The starting design was a 118-residue nanobody (VHH) that sat against a helical surface of its target, a rubrerythrin diiron-binding domain-containing protein from Marispirochaeta. All structures and binding outcomes described here were predicted by computer, and none was measured.

Target sequence: MKETILRLIDVSMNEYLRYRNSLEKPSLQRLMDTIIDQEREHKSEIEELEEYFFEGITRESMEEGIRSLSKPLDLKDDIAGLKDIMRREEAMADLFENLAGNITETEGRVFFTQYSLDERKHAGLVQSRLELESLT

Starting nanobody sequence: QVQLVESGGGLVQPGGSLRLSCAASGFTLRDYLMTWVRQAPGKGPEWIAVISQGVSLSRTDSTKGRFTISRDNAKNTLYLQMTSLKPEDTALYYCAKARILRERIDYRGPGTQVTVSS

Folding the sequences together gives this model.
């Protein structure tokens, strides 16, 4: 399970960096840099977690979240990209929340609850930006 | 401007109880992991407990079962309920917005003094 979560974060970082590098607006670049930097921090922190936090968690219990996060992003233009990034951030938040609900160790529940909150804040930032872009 | 302000400390007899409060402004408590930390003279900081999204975790064995972290999201206020107080619990208690892994403190309040003495 740990390796699966790290791979999903790697997909996010790779896709978000590709999107970020296609942007021309500095404010969008800064938004994406903020999100990418925190995803990098999450990866670093999760790499340090002991394997016992993931004991008893099966791929079957996480299957819906894994499938949702395996869908490719549509990065054709700035708006389509933001919509897909928002969807992915909400899916990551849901994955971490579900993971926290299946972990028996209280410390692990706190870690993954904190990560879920981080992803929901990312989705909120993207949503706010989408609203601004829609006004034009 | 982020602000955390603790209250409810004071002098209490051994075996007594206190409830510490931490009023937050400038951010929404429910969106972050929050902690109570204590620091006695000549000692390093000691994390008492953490809370995130209603899941709480005791971080110090000597207070486990005696101290309870909680929060009221409507009042944007964090609490520490302390019972069965001992002289060893004498310290400055402060709340903080934090991250549990690597025990990183993002912002803390000035603290409230708790003194347990006969």
């Amino acid at each position: 399970m740990k390796e699966t979560i790290l791979r999903l974060i790697d997909v996010s970082m790779n896709e978000y960096l590709r999107y970020r590098n296609s942007l021309e607006k500095p404010s969008l670049q800064r938004l994406m840099d903020t999100i990418i930097d925190q995803e990098r921090e999450h990866k670093s922190e999760i790499e340090e977690l002991e394997e016992y936090f993931f004991e008893g968690i099966t791929r079957e219990s996480m299957e819906e979240g894994i499938r949702s996060l395996s869908k490719p992003l549509d990065l054709k233009d700035d708006i389509a990209g933001l919509k897909d990034i928002m969807r992915r951030e909400e899916a990551m938040a849901d994955l971490f929340e579900n993971l926290a609900g299946n972990i028996t160790e209280t410390e692990g529940r706190v870690f993954f609850t904190q990560y879920s909150l981080d992803e929901r804040k990312h989705a909120g930032l993207v949503q706010s930006r989408l609203e601004l872009e829609s006004l034009t | 401007q982020v602000q955390l302000v603790e209250s409810g400390g004071g002098l209490v007899q051994p075996g007594g109880s206190l409830r510490l409060s931490c009023a937050a402004s400038g951010f929404t408590l429910r969106d972050y992991l929050m902690t109570w930390v204590r620091q006695a003279p000549g000692k390093g900081p000691e994390w008492i407990a953490v809370i995130s999204q209603g899941v709480s975790l005791s971080r110090t064995d000597s207070t486990k079962g005696r101290f309870t972290i909680s929060r009221d999201n409507a009042k944007n206020t964090l609490y520490l309920q302390m019972t069965s107080l001992k002289p060893e619990d004498t310290a400055l208690y402060y709340c903080a917005k934090a991250r549990i892994l690597r025990e990183r403190i993002d912002y803390r309040g000035p603290g409230t003094q708790v003194t347990v003495s006969s």

Residues are numbered sequentially along each chain, with no antibody numbering scheme. All three binding loops met the target. CDR1 lay against the target's Gln114 and Lys121, while CDR2 ran along its Thr106, Glu107, Val110, Thr113 and Leu117. In CDR3, Ile100 and Leu101 covered the target's Val110 and Phe111 between them, and Arg99, Arg102 and Arg104 paired with acidic side chains nearby. Each round made one or more replacements in the working design, meaning the best variant up to that point, and was judged against it.

## Round 1: L33Y

Leu33 in CDR1, which rested against the target's Gln114, was replaced with tyrosine. The variant was predicted to bind worse and was set aside. It had no reliable pose, so it is only an inference that the larger ring lacked room beside the target helix.

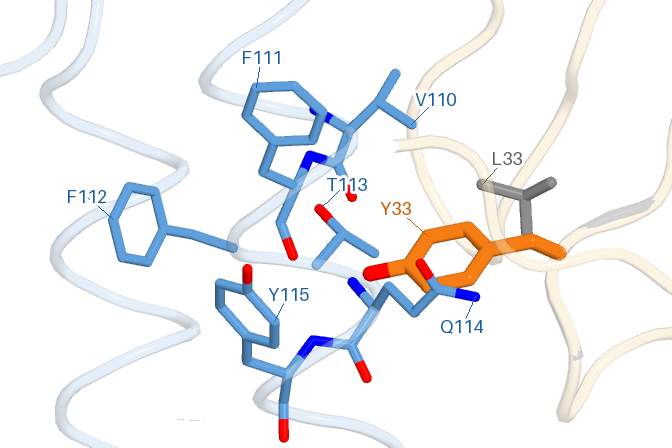
L33Y laid onto the earlier design's pose near target Thr113, Gln114 and Tyr115, with the old side chain gray, the new one orange and target residues blue. The close-ups each come from a single predicted structure, whose polar contacts are dashed; only those that persist from model to model count as bonds in the text.

## Round 2: R102F

Phenylalanine took the place of CDR3's Arg102, which had a hydrogen bond to target Ser44 and a salt bridge to target Glu48. This came out behind the starting design in the prediction. Its placement was uncertain, but a phenyl ring can make neither interaction and probably suited this polar patch poorly.

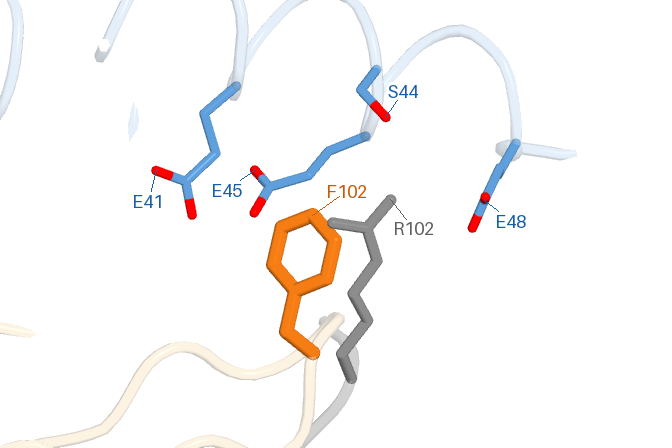
R102F beside target Glu41, Ser44, Glu45 and Glu48.

## Round 3: R30L + L57Y + R99H

One residue changed in each loop. The binder's Arg30 had only grazed target Leu117, and its Leu57 had lain against target Thr106 and Glu107. Its Arg99 had formed salt bridges with target Glu45 and Asp118 while leaning on Gln114. Together, the replacements were predicted to diminish binding, and none was kept. No dependable pose emerged. Trading arginine for a shorter, mostly neutral histidine may have contributed, but the three effects could not be separated.

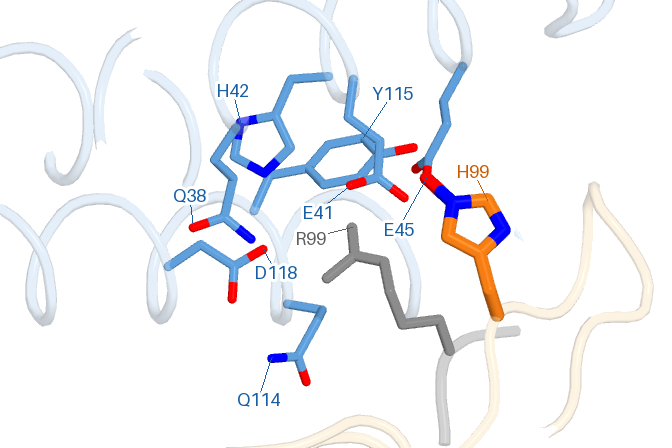
R99H with target Glu45, Gln114 and Asp118 among the surrounding residues.

## Round 4: R99T

The binder's Arg99, partner of target Glu45, Gln114 and Asp118, was now changed on its own, to threonine. The variant was predicted to bind more weakly than the starting design. Its contacts could not be assigned with confidence. Threonine is short and uncharged, so the likely cost was the loss of a positive group that could reach the target's carboxylates.

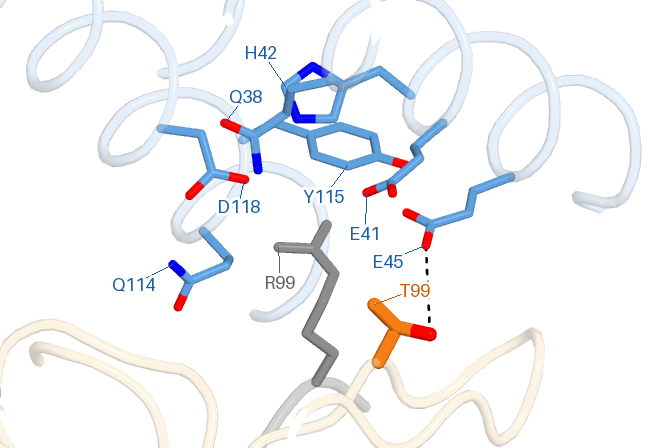
R99T shown with target Glu41, Glu45, Gln114 and Asp118.

## Round 5: A98H

Ala98 in CDR3, whose backbone was hydrogen-bonded to target Gln114, became histidine. Predicted binding was worse, and alanine stayed. The model did not settle on a pose. A backbone bond needs no particular side chain, but it does depend on where the loop lies, and a bulky ring may have disturbed that.

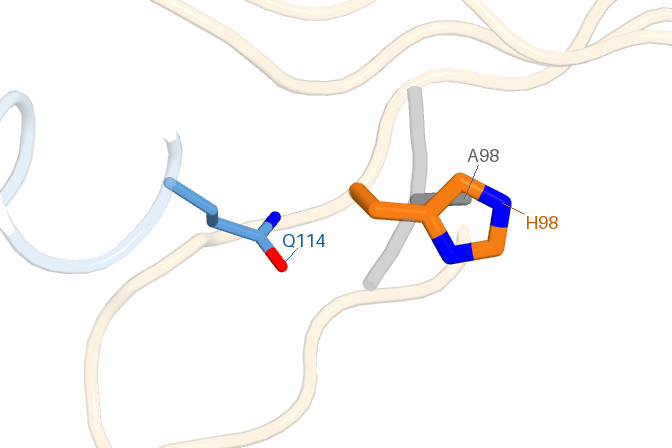
A98H laid onto the earlier design's pose, next to target Gln114.

## Round 6: V55T + R59T + R99S

Small polar residues replaced the binder's Val55, which touched target Val110, its Arg59, which paired with target Glu107, and its Arg99, which paired with target Glu45 and Asp118. In the prediction the combination fell behind the starting design, with no trustworthy pose. Removing two positive charges opposite an acidic surface was a plausible cause, though only position 99 had also been changed alone.

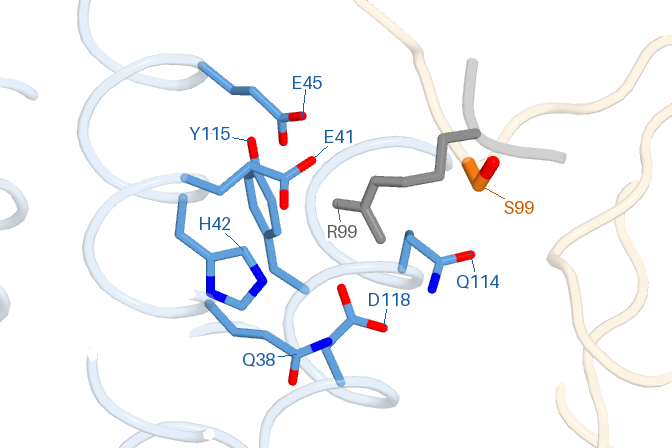
R99S in view of target Glu45, Gln114, Tyr115 and Asp118.

## Round 7: Q53W

Gln53 in CDR2 lay across target Thr113 and Leu117 and was exchanged for tryptophan. The replacement was predicted to diminish binding, so the starting design remained the working design. The variant's position on the target was unclear. Although a leucine can be a good neighbor for an aromatic ring, the rigid indole may have been too large here.

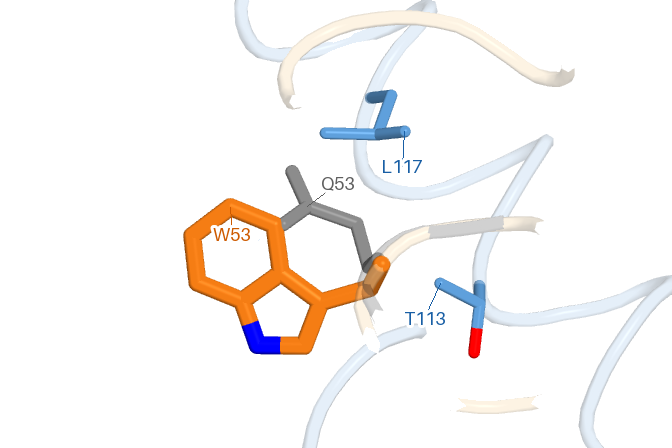
Q53W alongside target Thr113 and Leu117.

## Round 8: S56I

Ser56 in CDR2, in only glancing contact with target Thr106, became isoleucine. This variant was predicted to bind far more tightly and became the working design. Ile56 still only brushed the same threonine, so its contacts did not explain the gain. One possibility is that a beta-branched side chain steadied the loop between the binder's Val55 and Leu57, both of which touched the target.

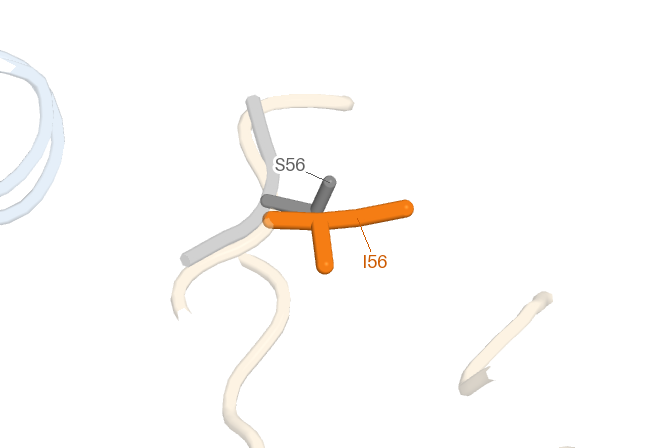
S56I, with no target residue close enough to be drawn.

## Round 9: R59N + I100R + R104Y

In the working design, Arg59 and Arg104 formed salt bridges with target Glu107 and Glu41, respectively. The binder's Ile100 sat on target Val110 and Phe111, with a backbone hydrogen bond to Gln114. Replacing all three was predicted to make binding much worse, and the set was dropped. No reliable pose was found. Two arginines left their acidic partners while a new one arrived opposite a nonpolar patch, and any of these changes could have hurt.

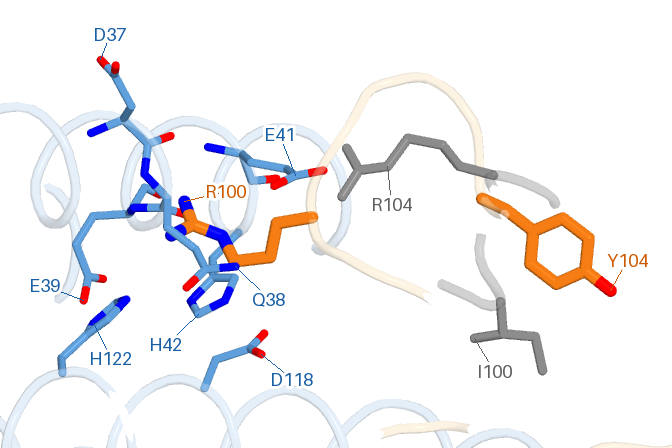
I100R + R104Y laid onto the earlier design's pose, with target Asp37, Glu41, His42 and Asp118 among those drawn.

## Round 10: I100P

Proline replaced the binder's Ile100, the residue contacting target Val110, Phe111 and Gln114. The variant came out behind in the prediction and was not kept. Pro100 touched target Phe111 and Gln114, but lost the Val110 contact and the backbone hydrogen bond. Target Gln114 also changed partners, leaving the binder's Ala98 and Arg99 and bonding instead to its Ser52 and the backbone of Asp31 and Leu33. Proline restricts the backbone and has no amide hydrogen, which probably upset the fit of CDR3.

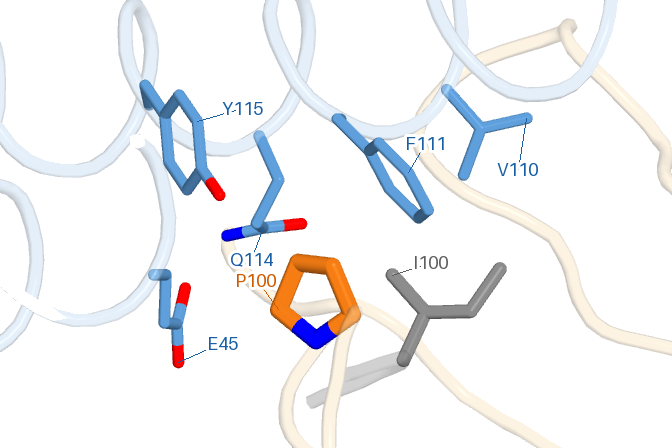
I100P facing target Val110, Phe111 and Gln114.

## Round 11: I56N + L57H + R99K

This round altered the binder's Ile56, which skimmed target Thr106, its Leu57, which lay on target Thr106 and Glu107, and its Arg99, which bridged target Glu45 and Asp118. The result was predicted to bind far more weakly, leaving the working design unchanged. Asn56 remained marginal, while His57 added hydrogen bonds to target Thr106 and the backbone of Glu107. Lys99 paired with target Glu41 instead of arginine's partners, and target Gln114 switched hydrogen bonds much as in round 10. Keeping the charge had not kept the geometry, although no single replacement could be blamed.

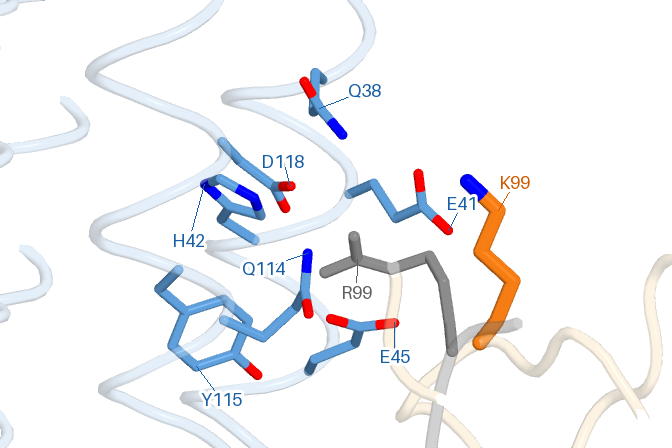
R99K amid target Glu41, Glu45, Gln114 and Asp118.

## Round 12: D31T

Asp31 in CDR1, hydrogen-bonded through its backbone to target Lys121, was changed to threonine. Predicted binding was about the same, and the working design kept aspartate. Thr31 made the same backbone bond, which suggests that the side chain contributed little.

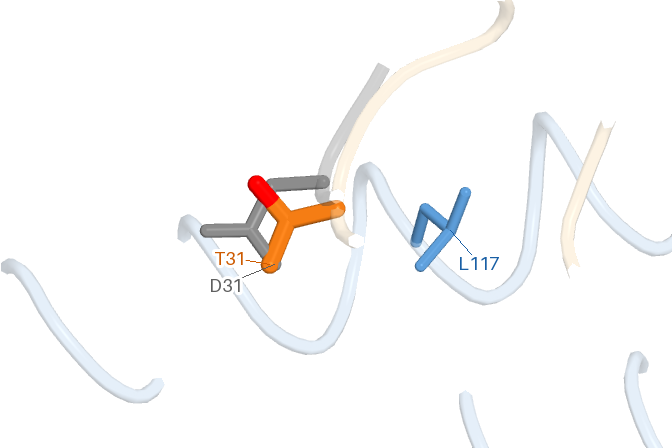
D31T near target Leu117.

## Round 13: L57N

The binder's Leu57, resting on target Thr106 and Glu107, was replaced alone with asparagine. The prediction put this variant far behind the working design and gave it no dependable pose. Asparagine is broadly similar to leucine in shape but polar, so the position probably relied on nonpolar contact with the carbon portions of those target side chains.

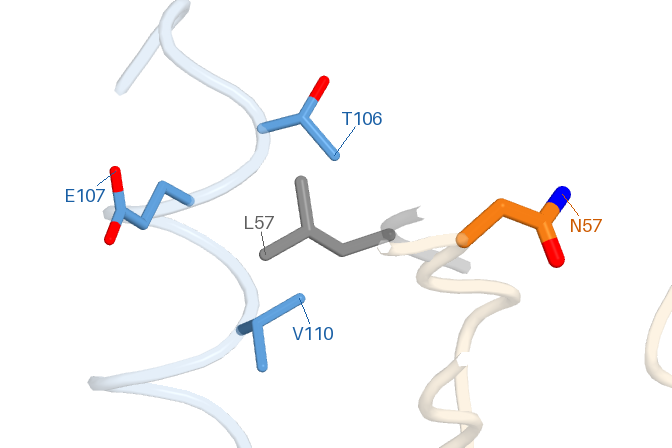
L57N laid onto the earlier design's pose, beside target Thr106, Glu107 and Val110.

## Round 14: L57V

The same leucine, against target Thr106 and Glu107, next became valine. This was predicted to diminish binding greatly, and leucine was retained. Val57 touched target Thr106 and Val110 but no longer Glu107, and the binder's Arg102 lost its hydrogen bond to target Ser44. Being nonpolar was apparently not enough, and leucine's extra length and different branching probably mattered too.

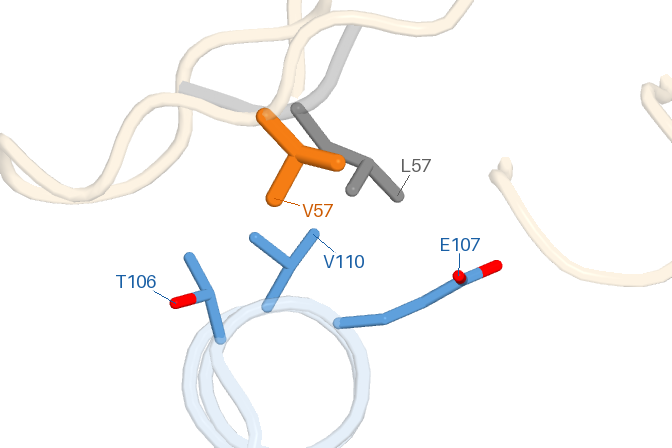
L57V with target Thr106, Glu107 and Val110.

## Round 15: L101Y

Tyrosine replaced Leu101 in CDR3, which lay against target Glu45 and Phe111. The change was predicted to boost binding greatly and joined S56I in the working design. Tyr101 kept both contacts and added a hydrogen bond to target Glu48, while the binder's Leu57 gained contact with target Val110. A ring tipped with a hydroxyl probably suited this border between nonpolar and acidic surface. The gain came even though the binder's Arg99 lost its salt bridge to target Glu45 and its Arg102 lost the bond to target Ser44.

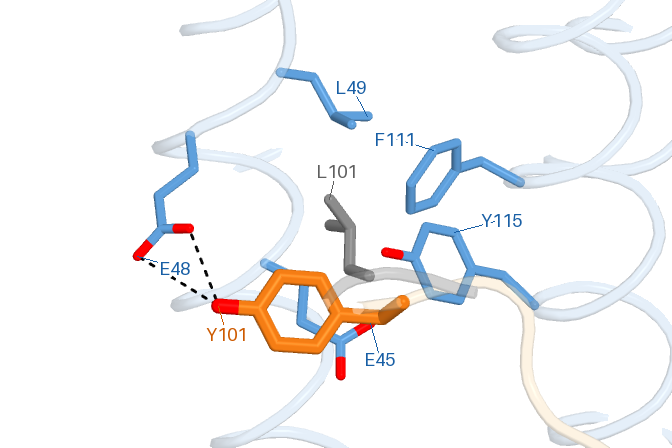
L101Y among target Glu45, Glu48, Leu49, Phe111 and Tyr115.

## Round 16: S52Y

Ser52 in CDR2, hydrogen-bonded to target Thr113, was enlarged to tyrosine. The variant was predicted to bind much worse and was discarded. Tyr52 lay against target Thr113 and Gln114 without that bond. Other contacts shifted as well: the binder's Asp31, Val50 and Gln53 lost their respective interactions with target Lys121, Val110 and Thr113, while its Ile100 and Arg104 reached target Glu107 and Glu45. The ring probably wedged into too small a space and moved the nanobody.

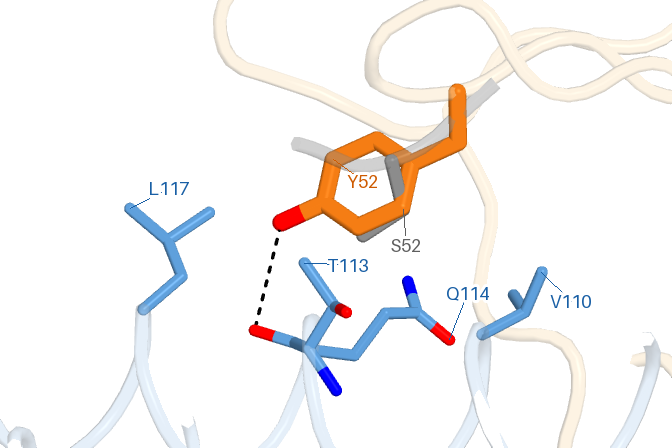
S52Y opposite target Val110, Thr113, Gln114 and Leu117.

## Round 17: S52V + G54D + I100Y

Before these replacements, the binder's Ser52 bonded to target Thr113, its Gly54 had no consistent partner, and its Ile100 contacted target Val110, Phe111 and Gln114. The combination came out ahead in the prediction, and all three were carried forward. Val52 nestled against target Val110 and Thr113, and Asp54 made no lasting contact. Tyr100 preserved isoleucine's interactions and also touched and hydrogen-bonded to target Glu107, which lost its salt bridge with the binder's Arg59. Fuller coverage around target Val110 may explain the gain, but none of the three was tested alone.

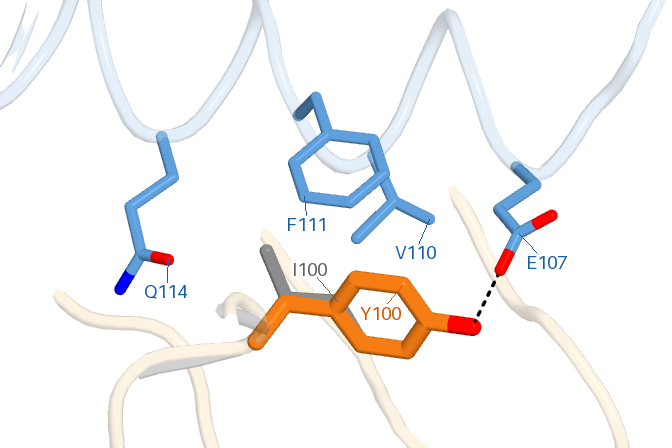
I100Y with target Glu107, Val110, Phe111 and Gln114.

## Round 18: L33Q + V55L + Y100L

The binder's Leu33 had touched target Gln114, its Val55 had touched target Arg109 and Val110, and its Tyr100 had engaged target Glu107, Val110, Phe111 and Gln114. With all three replaced, the nanobody was predicted to bind more weakly, and the working design stood. Gln33 made a backbone hydrogen bond to target Gln114, and Leu55 kept valine's partners. Leu100 retained the packing but neither of tyrosine's hydrogen bonds. The binder's Val50 and Leu57 also left target Val110, and its Ala98 lost the bond to target Gln114. The fit seemed to have loosened, though the cause could not be assigned to one replacement.

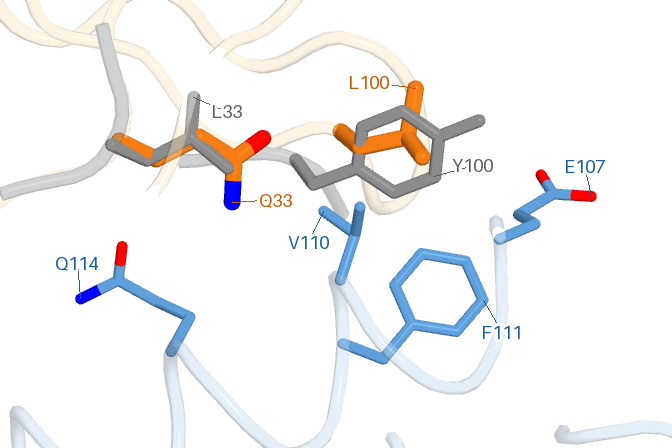
Y100L + L33Q around target Glu107, Val110, Phe111 and Gln114.

## The final design and what the target wants

The best design overall came from round 17. It carried S52V + G54D + S56I + I100Y + L101Y and was predicted to bind far better than the starting design, with a confidently modelled interface.

Final nanobody sequence: QVQLVESGGGLVQPGGSLRLSCAASGFTLRDYLMTWVRQAPGKGPEWIAVIVQDVILSRTDSTKGRFTISRDNAKNTLYLQMTSLKPEDTALYYCAKARYYRERIDYRGPGTQVTVSS

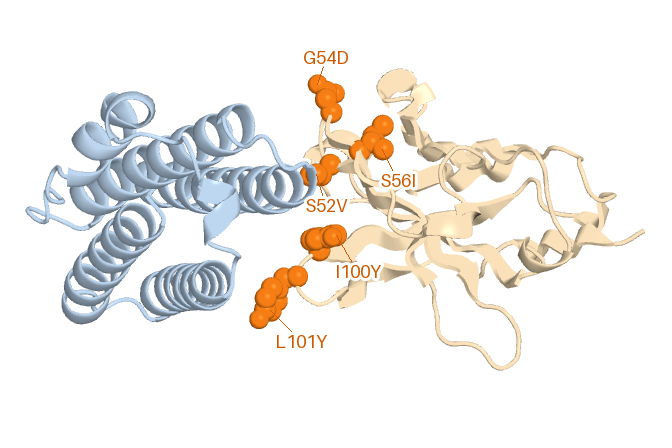
The whole final complex, with the target pale blue, the binder pale orange and the side chains that differ from the start shown as orange spheres.

The predictions favor a binder that covers the target's nonpolar Val110 and Phe111 and offers hydrogen-bond donors or positive charges to the acidic residues around them. In CDR3, that means tyrosine at 101, reaching target Glu48, and a large hydrophobic or aromatic residue at 100, where tyrosine was favored as part of a combination. It also means arginines at 99, 102 and 104, facing target Asp118, Glu48 and Glu41. Single replacements support the first two arginines, while the third was changed only alongside other residues. The binder's backbone at 98 and 100 is best kept in position to bond with target Gln114.

In CDR2, the predictions favor leucine at 57 and isoleucine at 56, the latter for reasons the contacts leave open, along with a compact residue such as valine or serine at 52. Position 31 in CDR1 accepts either aspartate or threonine. The changes to avoid are bulky rings at binder positions 33, 52, 53 and 98, proline at 100, a shorter or polar side chain at 57, and loss of the CDR3 arginines that face the target's acidic surface.